The site on this target asks a binder to solve several chemical problems at once. Arginines along its helices make one stretch strongly positive, while aspartates in nearby loops make another strongly negative. Between them lie small serines and alanines, a few greasy side chains and an exposed phenylalanine. A binder has to match charge at the edges and fit apolar side chains in between, all on one compact surface.

The target is an anti-sigma factor antagonist from Amycolatopsis, possibly a single domain of the full protein. The binder is a 69-residue minibinder. Every structure and every binding effect described here is computed, and none has been measured.

Target sequence: MAFDTEAAQPTPLAMTATEHPHDAITIEVAGDVDAATSPRLRARLRDLVESRPSAVVVDMTAVGFCDSSGLSVLVQLNRYCTESGIALSIRPSKVVRRAIELTGLLATLTMAD

Starting binder sequence: MLTPEEEEEEELMKRLLIAFVRNAGAEMRKDGVSREVREEYAERIARSVRLALPDSEPLVPLVYRYFLN

A model of the two together, with the target as the first chain:
């Protein structure tokens, strides 16, 4: 029986935060963002913004899958940052940009291309 | 028991889900994405719905419809 190669496995979520001058933070996000991984992403982002940095860049250029769970995290983060005076921007992968476009969030989220 | 914050998040996810599957499914079919790939995508989304939106289980058939029809 030929072994089926369709069994692609979800890519685990990996996150790395870097602090920059002028109270700015970049968090690099890699892997898949779905309902199984988005709670960890949400928790990490909440922790990062508790210190009220001046700016946060969420670098999602290495994200290969993003659904409504991931978009929900971004929308909620954006609301918090707006209310808190934090400059938020998203550096998207093709997949993340497309998800943002298809849900009408381009007017809501700031892209950092 | 859902807190008010959790209830708001669930409603946001539901709204984003509907917009996403409707538009992504239509685009994939238009772009000629194979049925096999569309089915895999629908299955991943369905798993997310079951995990994150359990009281919205009736949306699972809609997810499949948008990606496979």
């Amino acid at each position: 029986m030929a072994f089926d190669t369709e069994a692609a496995q979800p890519t685990p979520l990996a996150m790395t935060a870097t602090e920059h001058p002028h109270d700015a933070i970049t968090i690099e996000v890699a892997g898949d963002v779905d309902a199984a991984t988005s709670p960890r992403l949400r928790a990490r982002l909440r922790d990062l913004v508790e210190s009220r940095p001046s700016a946060v860049v969420v670098d999602m250029t290495a994200v290969g899958f993003c659904d409504s769970s991931g978009l929900s995290v971004l929308v909620q983060l954006n609301r918090y940052c707006t209310e808190s005076g934090i400059a938020l921007s998203i550096r998207p992968s093709k997949v993340v940009r497309r998800a943002i476009e298809l849900t009408g969030l381009l007017a809501t989220l700031t892209m950092a291309d | 028991m859902l807190t008010p914050e959790e209830e708001e998040e669930e409603e946001l996810m539901k709204r984003l889900l509907i917009a996403f599957v409707r538009n992504a499914g239509a685009e994939m079919r238009k772009d000629g994405v194979s049925r096999e790939v569309r089915e895999e995508y629908a299955e991943r989304i369905a798993r997310s719905v079951r995990l994150a939106l359990p009281d919205s289980e009736p949306l699972v058939p809609l997810v499949y419809r948008y990606f496979l029809n």

In the starting model, binder helix 1 lies along target residues S68 to R79 and reaches R98 to T103, while binder helix 2 covers D32 to A36 and F65. Each design below is compared with the baseline, meaning the best design so far. Its changes are kept only if it is predicted to do better.

Does changing E36K together with S48E impair binding of this binder to the target?

Prediction: Yes, binding is expected to be badly impaired, and the baseline stays as it is. Both residues sit on binder helix 2. E36 has no steady contact with the target, but S48 hydrogen-bonds to D67 and to the backbone of A35. With both changes made, the model no longer places the binder reliably, so no new contacts can be read. A likely reason is that glutamate replaces a small, neutral partner of D67 with another negative charge.

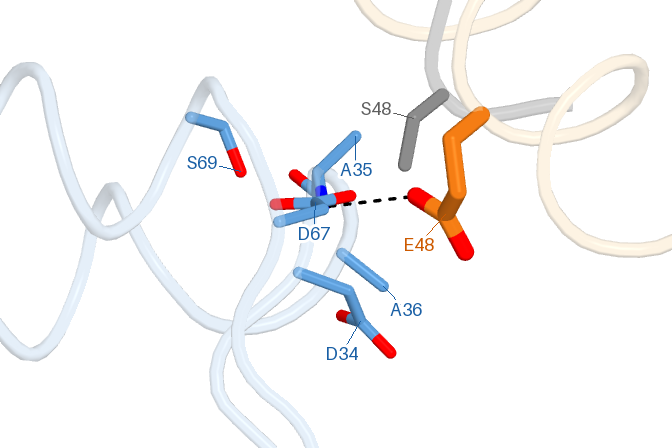
Close-up of S48E, with the old side chain gray, the new one orange and target residues including A35 and D67 blue. Throughout, dashed lines are the polar contacts of just the one model drawn; a bond that most other predictions lack is treated as absent in the text.

Relative to the baseline, would E9L plus R44Y be expected to raise or lower binding to the target?

Prediction: Lower it, most likely, and by a large margin; neither change is kept. On binder helix 1, E9 forms a salt bridge with target R42 and rests against Q76. On helix 2, R44 pairs with D32 and D34 and lies against F65. Tyrosine can still offer an aromatic ring to F65, but it has no positive charge for the two aspartates, which probably matters here. The variant's pose is too uncertain to show what either new residue does.

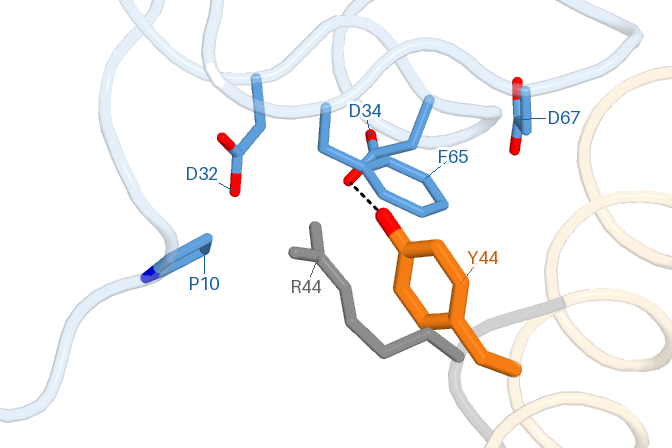
Close-up of R44Y, with target residues including D32, D34 and F65.

Evaluate how E27Q and R44A, made together, affect this binder compared with the baseline.

Prediction: The variant probably underperforms the baseline by a wide margin, so the baseline stands. Binder E27, on helix 1, holds a salt bridge with target R98, and R44 holds its salt bridges with D32 and D34. Glutamine is close to glutamate in size but neutral, and alanine is both short and neutral. The design therefore gives up charge at both ends of the interface, a plausible reason for the drop. The two effects can't be separated, and the model settles on no dependable pose.

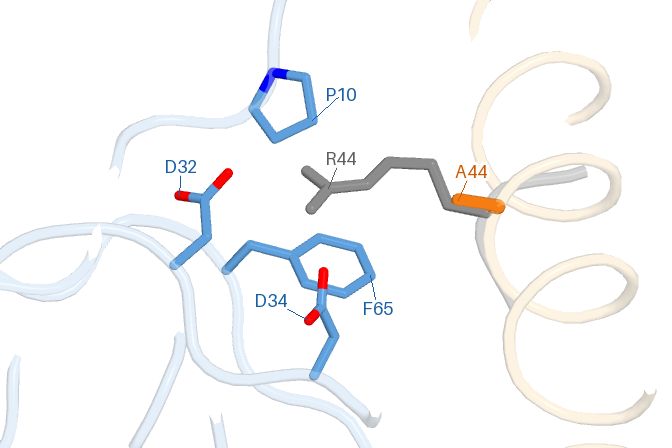
Close-up of R44A, laid onto the earlier design's pose, with target residues including D32, D34 and F65.

Do E9R and M13I together make this binder a better binder?

Prediction: Yes, they do, and both are carried forward into a new baseline. The contacts don't make the reason obvious. R9 swaps a salt bridge with target R42 for a like charge beside it, though it still lies against R42 and Q76. One turn along helix 1, M13 packs on S69 and S72, while I13 makes only light contact with S68, S69 and S72. Elsewhere, binder I45 loses its contact with D67. The modelled gain belongs to the pair, and neither change can claim it alone.

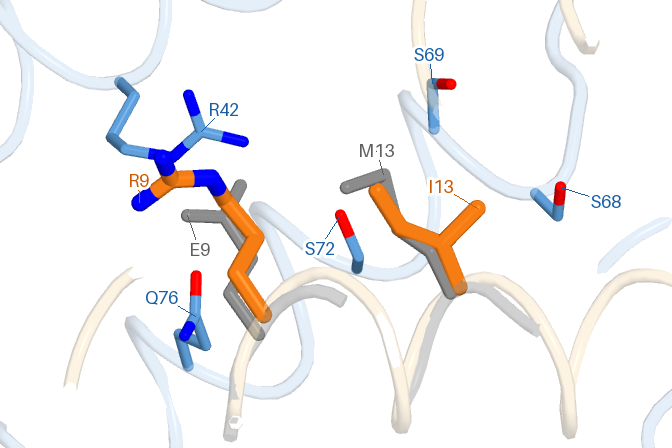
Close-up of E9R and M13I, with target residues including R42, S69, S72 and Q76.

Pick the right word for the binding of the variant with R9E and E27D: stronger or weaker?

Prediction: Weaker, so R9 and E27 remain in the baseline. R9E restores the original glutamate while leaving I13 in place. E9 regains its salt bridge with target R42 but no longer touches Q76, which R9 does reach. At the other end of helix 1, D27 keeps the salt bridge with R98 from a shorter side chain. The regained charge pair evidently doesn't make up for whatever else is lost, but the contacts don't show which change drives the predicted decline.

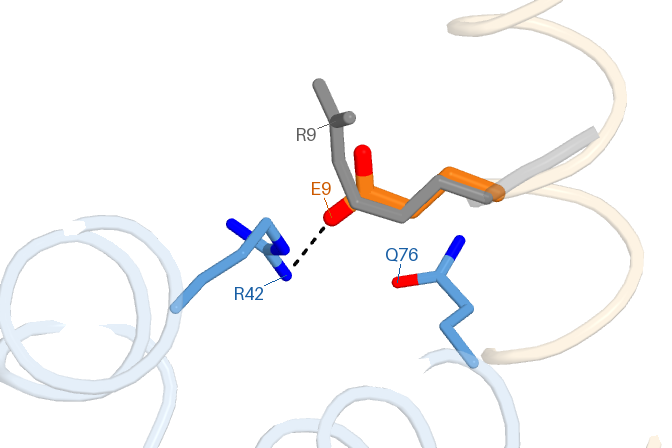
Close-up of R9E, with target residues R42 and Q76.

What's the likely effect of E27D combined with L51K?

Prediction: Likely a loss in binding, and neither change is adopted. D27 again keeps its salt bridge with target R98. On helix 2, L51 packs on A35 and A36, and K51 still touches both alanines. The listed contacts are thus the same before and after, and they don't explain the result. One possibility is that lysine's charge suits those two small apolar residues less well than leucine does, but the accompanying E27D leaves this open.

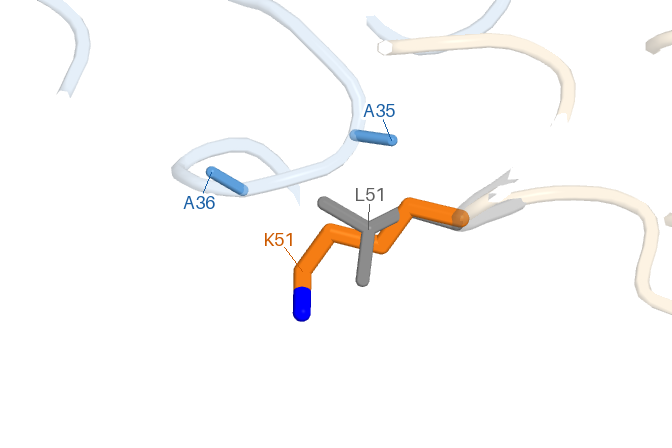
Close-up of L51K, with target residues A35 and A36.

Does the double change L16Y and F20D impair binding of this binder to the target?

Prediction: Yes, severe impairment is expected, and the baseline is unchanged. These two helix 1 residues sit one turn apart in the middle of the interface. L16 packs on target S68, L71, S72, T103 and L105, while F20 packs on A99, L102 and T103. Aspartate puts a negative charge where an apolar ring meets largely apolar neighbours, a probable source of trouble. Tyrosine is also bulkier than leucine and more polar. No reliable pose remains to show how either one sits.

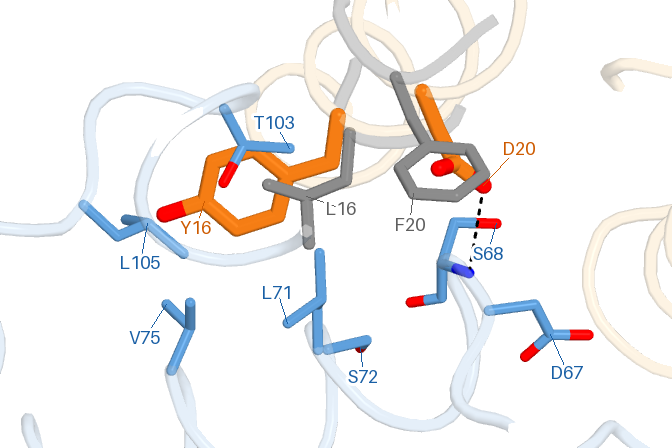
Close-up of L16Y and F20D, with target residues including L71, T103 and L105.

Relative to the baseline, would R44L with L51I be expected to raise or lower binding to the target?

Prediction: Lower it, most likely, and steeply; R44 and L51 both stay. Leucine could in principle meet target F65, but it can't form the salt bridges that R44 makes with D32 and D34. That missing charge is the likelier problem. L51I is a milder change, since isoleucine is as greasy as leucine but branches differently, and its own share can't be judged. The modelled complex is too unsettled to give contacts for either residue.

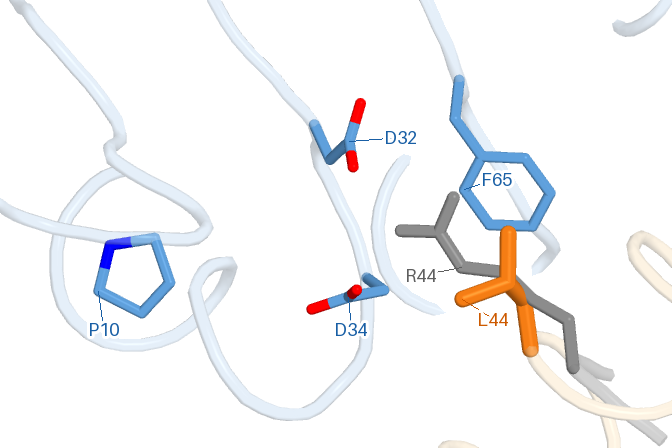
Close-up of R44L, with target residues including D32, D34 and F65.

Evaluate how L16A and F20W, made together, affect this binder compared with the baseline.

Prediction: The pair probably underperforms the baseline by far, and is dropped. The two changes pull in opposite directions on size. Alanine removes most of the side chain that L16 packs on target S68, L71, S72, T103 and L105. Tryptophan puts a larger ring where F20 meets A99, L102 and T103. Lost apolar contact at 16, crowding at 20, or both could be responsible. The binder isn't placed firmly enough in the model to decide.

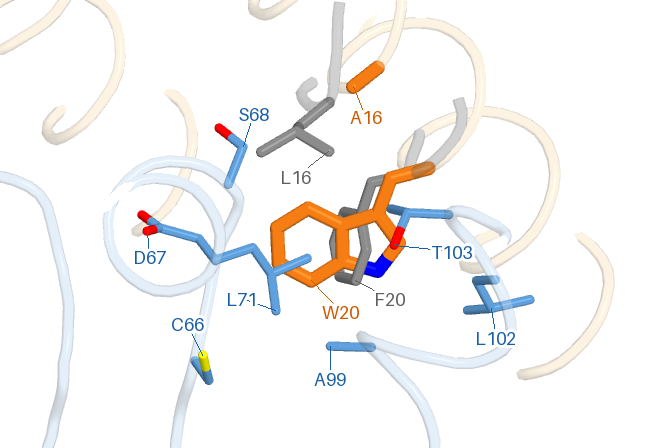
Close-up of F20W and L16A, with target residues including L71, A99, L102 and T103.

Do L16F and A52L make this binder a better binder?

Prediction: No, a much worse one, so L16 and A52 are retained. Phenylalanine keeps position 16 apolar but replaces a compact side chain with a wider, flat ring. On helix 2, A52 only grazes target A35 and S69, and leucine is considerably larger. Both changes add bulk at the interface, and a poorer fit is the natural inference. Which one does more harm is unknown, because the predicted pose is no longer trustworthy.

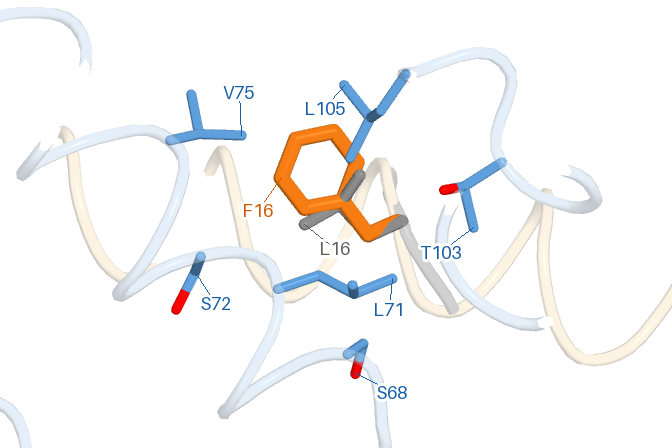
Close-up of L16F, with target residues including S68, L71, S72 and L105.

Pick the right word for the binding of the A19K and R29K variant: stronger or weaker?

Prediction: Stronger, and both lysines join the baseline. A19, on helix 1, packs on target T103, and K19 keeps that contact. R29 has no steady contact with the target, and neither does K29, which also keeps the positive charge. The contact pattern is therefore essentially unchanged and doesn't account for the modelled improvement. K19's longer side chain may cover T103 more fully, but with two changes made together that remains a guess.

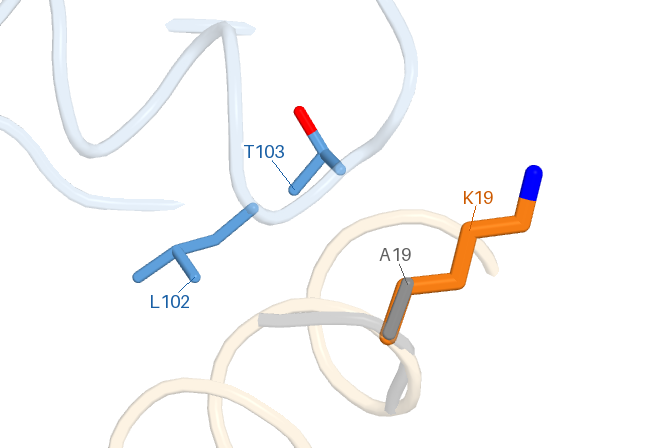
Close-up of A19K, with target residues L102 and T103.

What's the likely effect of L17V together with S48I?

Prediction: Likely a large loss in binding, leaving the baseline as it was. L17, on helix 1, only brushes target S68, and valine is a slightly smaller apolar replacement. S48 has more to lose: it hydrogen-bonds to D67 and to the backbone of A35. Isoleucine's side chain can't form hydrogen bonds at all, so those two polar partners probably go unsatisfied. The variant gives no dependable pose, and a contribution from L17V can't be excluded.

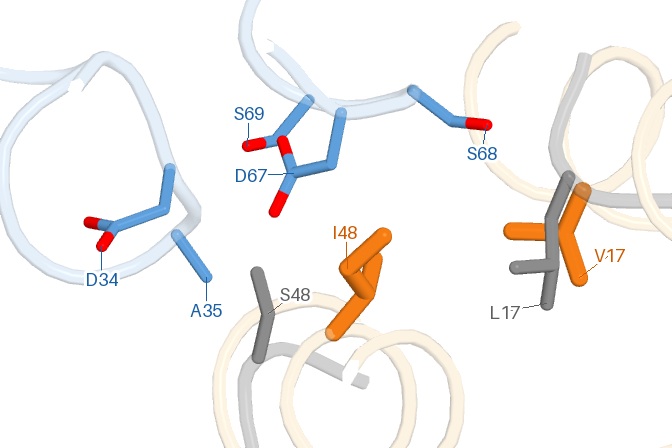
Close-up of S48I and L17V, with target residues including A35, D67 and S68.

Does making L16Q and L51V together impair binding of this binder to the target?

Prediction: Yes, heavy impairment is expected, and both leucines are kept. Glutamine is similar in length to leucine but ends in a polar group, which is poorly matched to target L71 and L105 beside position 16. On helix 2, valine is shorter than the leucine that packs on A35 and A36. The polar group at 16 is a reasonable suspect, though the shortened residue at 51 may add to the damage. The model offers no settled contacts for either.

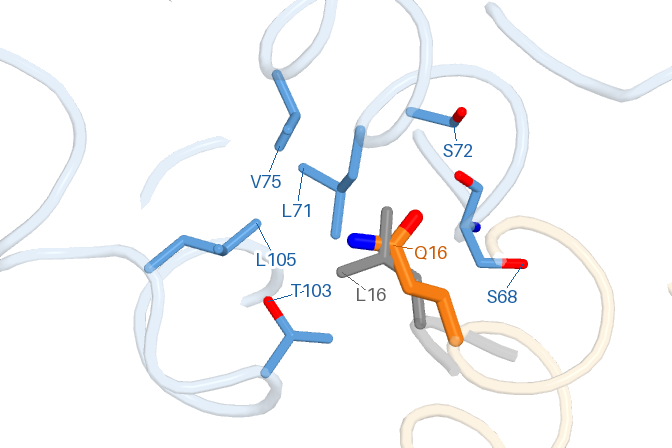
Close-up of L16Q, with target residues including L71, T103 and L105.

Relative to the baseline, would L12Y plus I13S be expected to raise or lower binding to the target?

Prediction: Lower it, most likely, and neither change is taken up. On helix 1, L12 packs on target S72, V75 and Q76, whereas Y12 keeps only V75. I13 packs on S68 and S69, whereas S13 forms a hydrogen bond with S72 instead. Nearby, R9 loses R42 and L16 loses L105, though F20 gains D67. The single new hydrogen bond probably doesn't repay the lost packing. The two changes aren't separated.

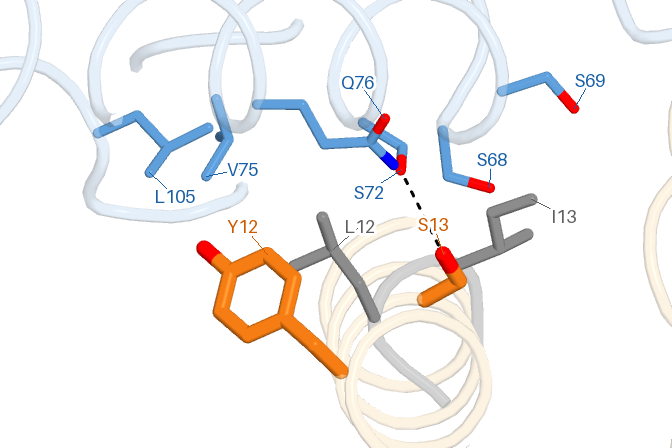
Close-up of L12Y and I13S, with target residues including S69, S72, V75 and Q76.

Evaluate how D31E and A52V, made together, affect this binder compared with the baseline.

Prediction: The variant probably underperforms the baseline by a large margin, and is set aside. Its contacts, which can be read here, look slightly richer. D31, at the end of helix 1, has no steady target contact, while E31 lightly touches F3 and R98. A52 only grazes A35 and S69, while V52 packs on A35. Added contact clearly isn't enough. Valine may be too bulky for this tight spot, but the contacts themselves don't explain the fall.

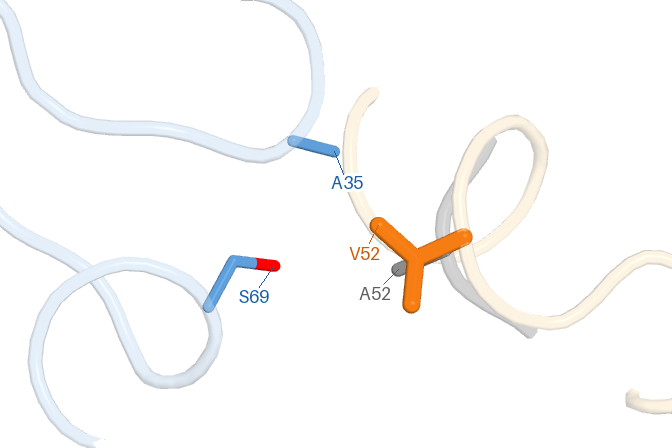
Close-up of A52V, with target residues A35 and S69.

Do V33W and R44W make this binder a better binder?

Prediction: No, a far worse one, and the baseline holds. V33 lies in the loop between helices 1 and 2, without steady contact with the target. R44 packs on target P10, D32 and F65 and forms salt bridges with D32 and D34. Tryptophan offers a large aromatic surface for P10 and F65 but no positive charge for the aspartates, which is the probable weakness. The effect of W33 is unknown, as the pose is unreliable.

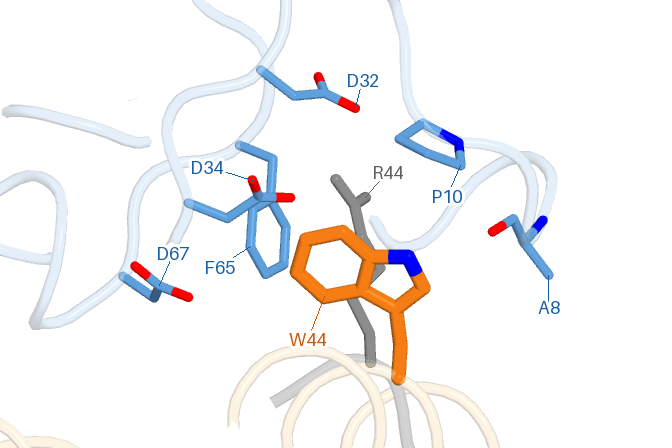
Close-up of R44W, laid onto the earlier design's pose, with target residues including P10, D32, D34 and F65.

Pick the right word for the binding of the A24T and A52V variant: stronger or weaker?

Prediction: Weaker, and markedly so; both alanines remain. A24, on helix 1, packs on target F3, but T24 loses that and only skims L102. V52 again packs on A35, where A52 merely grazes A35 and S69. F20 gains D67, and I13 loses S68. Threonine is more polar than alanine, which may suit F3 less well, while valine adds bulk at 52. Either could contribute to the modelled loss.

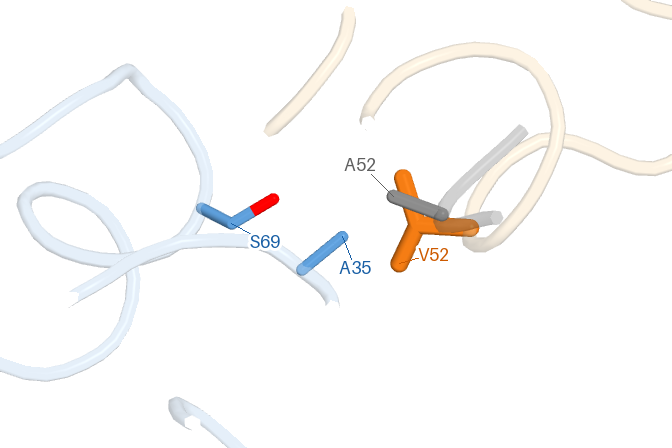
Close-up of A52V in this design, with target residues A35 and S69.

What's the likely effect of F20L combined with P61E?

Prediction: Likely a gain in binding, and both changes enter the baseline. F20 packs on target F3, A99 and T103. L20 gives up F3 but packs on D67, A99, L102 and T103. Leucine stays apolar while being smaller than phenylalanine, so a closer fit is plausible. There are costs elsewhere: I13 loses S68 and S69, and I45 loses F65. P61, on helix 3, has no steady target contact, and neither does E61, so any help from it isn't visible at the interface.

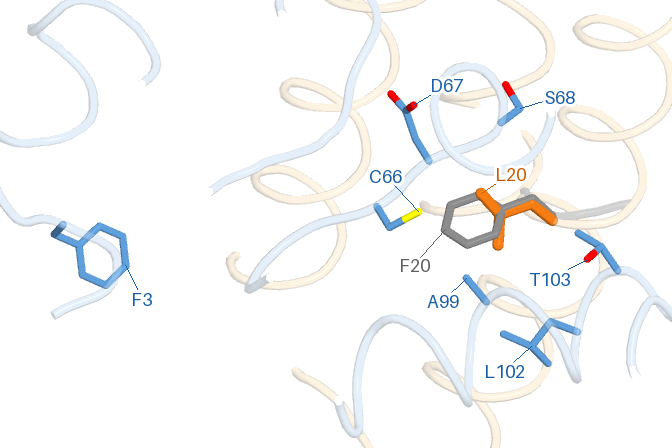
Close-up of F20L, with target residues including F3, D67, A99, L102 and T103.

Does changing K19R and R44E together impair binding of this binder to the target?

Prediction: Yes, binding is expected to be severely impaired, and K19 and R44 are kept. R19 would preserve the positive charge that K19 carries beside target T103. R44E is far more drastic, because it reverses the charge facing D32 and D34. Repulsion in place of attraction is the likely reason for the collapse. The model gives no reliable pose, so K19R can't be judged on its own.

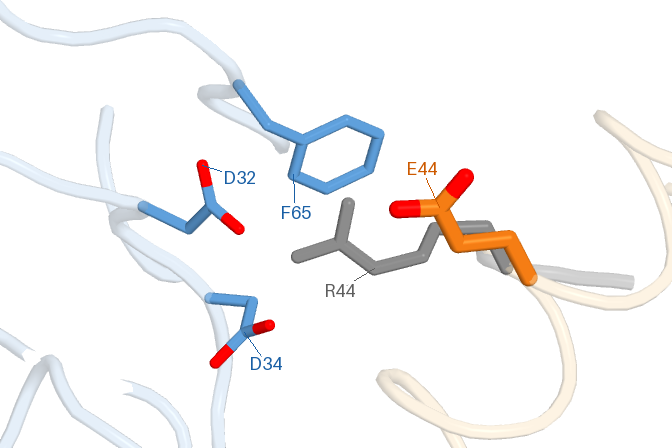
Close-up of R44E, laid onto the earlier design's pose, with target residues D32, D34 and F65.

Which design comes out best overall? It is the baseline carrying E9R, M13I, A19K, R29K, F20L and P61E, which is predicted to bind far better than the starting binder.

Best binder sequence: MLTPEEEEREELIKRLLIKLVRNAGAEMKKDGVSREVREEYAERIARSVRLALPDSEPLVELVYRYFLN

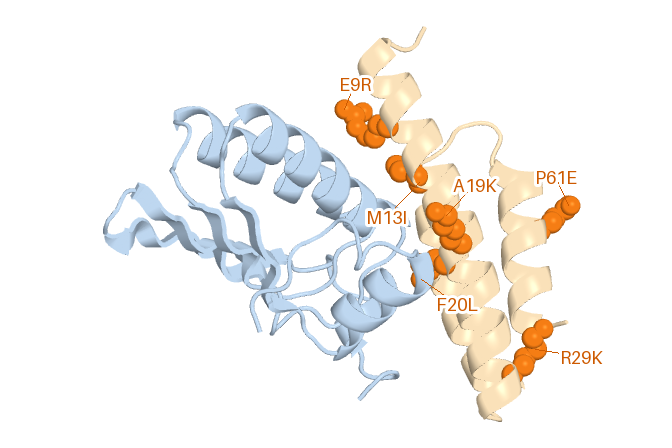
The whole complex, with the target pale blue, the binder pale orange and the side chains that differ from the start shown as orange spheres.

What, then, does this target want from a binder? The predictions favor a greasy centre with charge matched around it. At binder position 16 they favor leucine against S68, L71, S72 and L105: tyrosine, alanine, phenylalanine and glutamine all appear in designs that fall far behind. Position 20 seems to want a mid-sized apolar side chain, with leucine in the best design and aspartate and tryptophan both in poor ones. Position 12 also looks better as leucine than as tyrosine.

On helix 2, the predictions favor arginine at 44, facing D32 and D34. Every replacement tried there, whether aromatic, small, greasy or acidic, comes with a large predicted loss. They also favor serine at 48, which satisfies D67 and the backbone of A35, leucine at 51 and a small alanine at 52.

Along helix 1, an acid at 27 pairs with R98, and glutamate seems preferable to aspartate. Arginine at 9 and lysine at 19 belong to improved designs, although the contacts don't fully say why, and the like charges of R9 and R42 warn against judging by charge pairs alone.

The things to avoid are losing the positive charge at 44, putting polar or ill-sized groups at 16, and adding bulk at 52. Since every design here changes two residues at once, these lessons rest on patterns across designs, and testing the changes singly would sharpen them.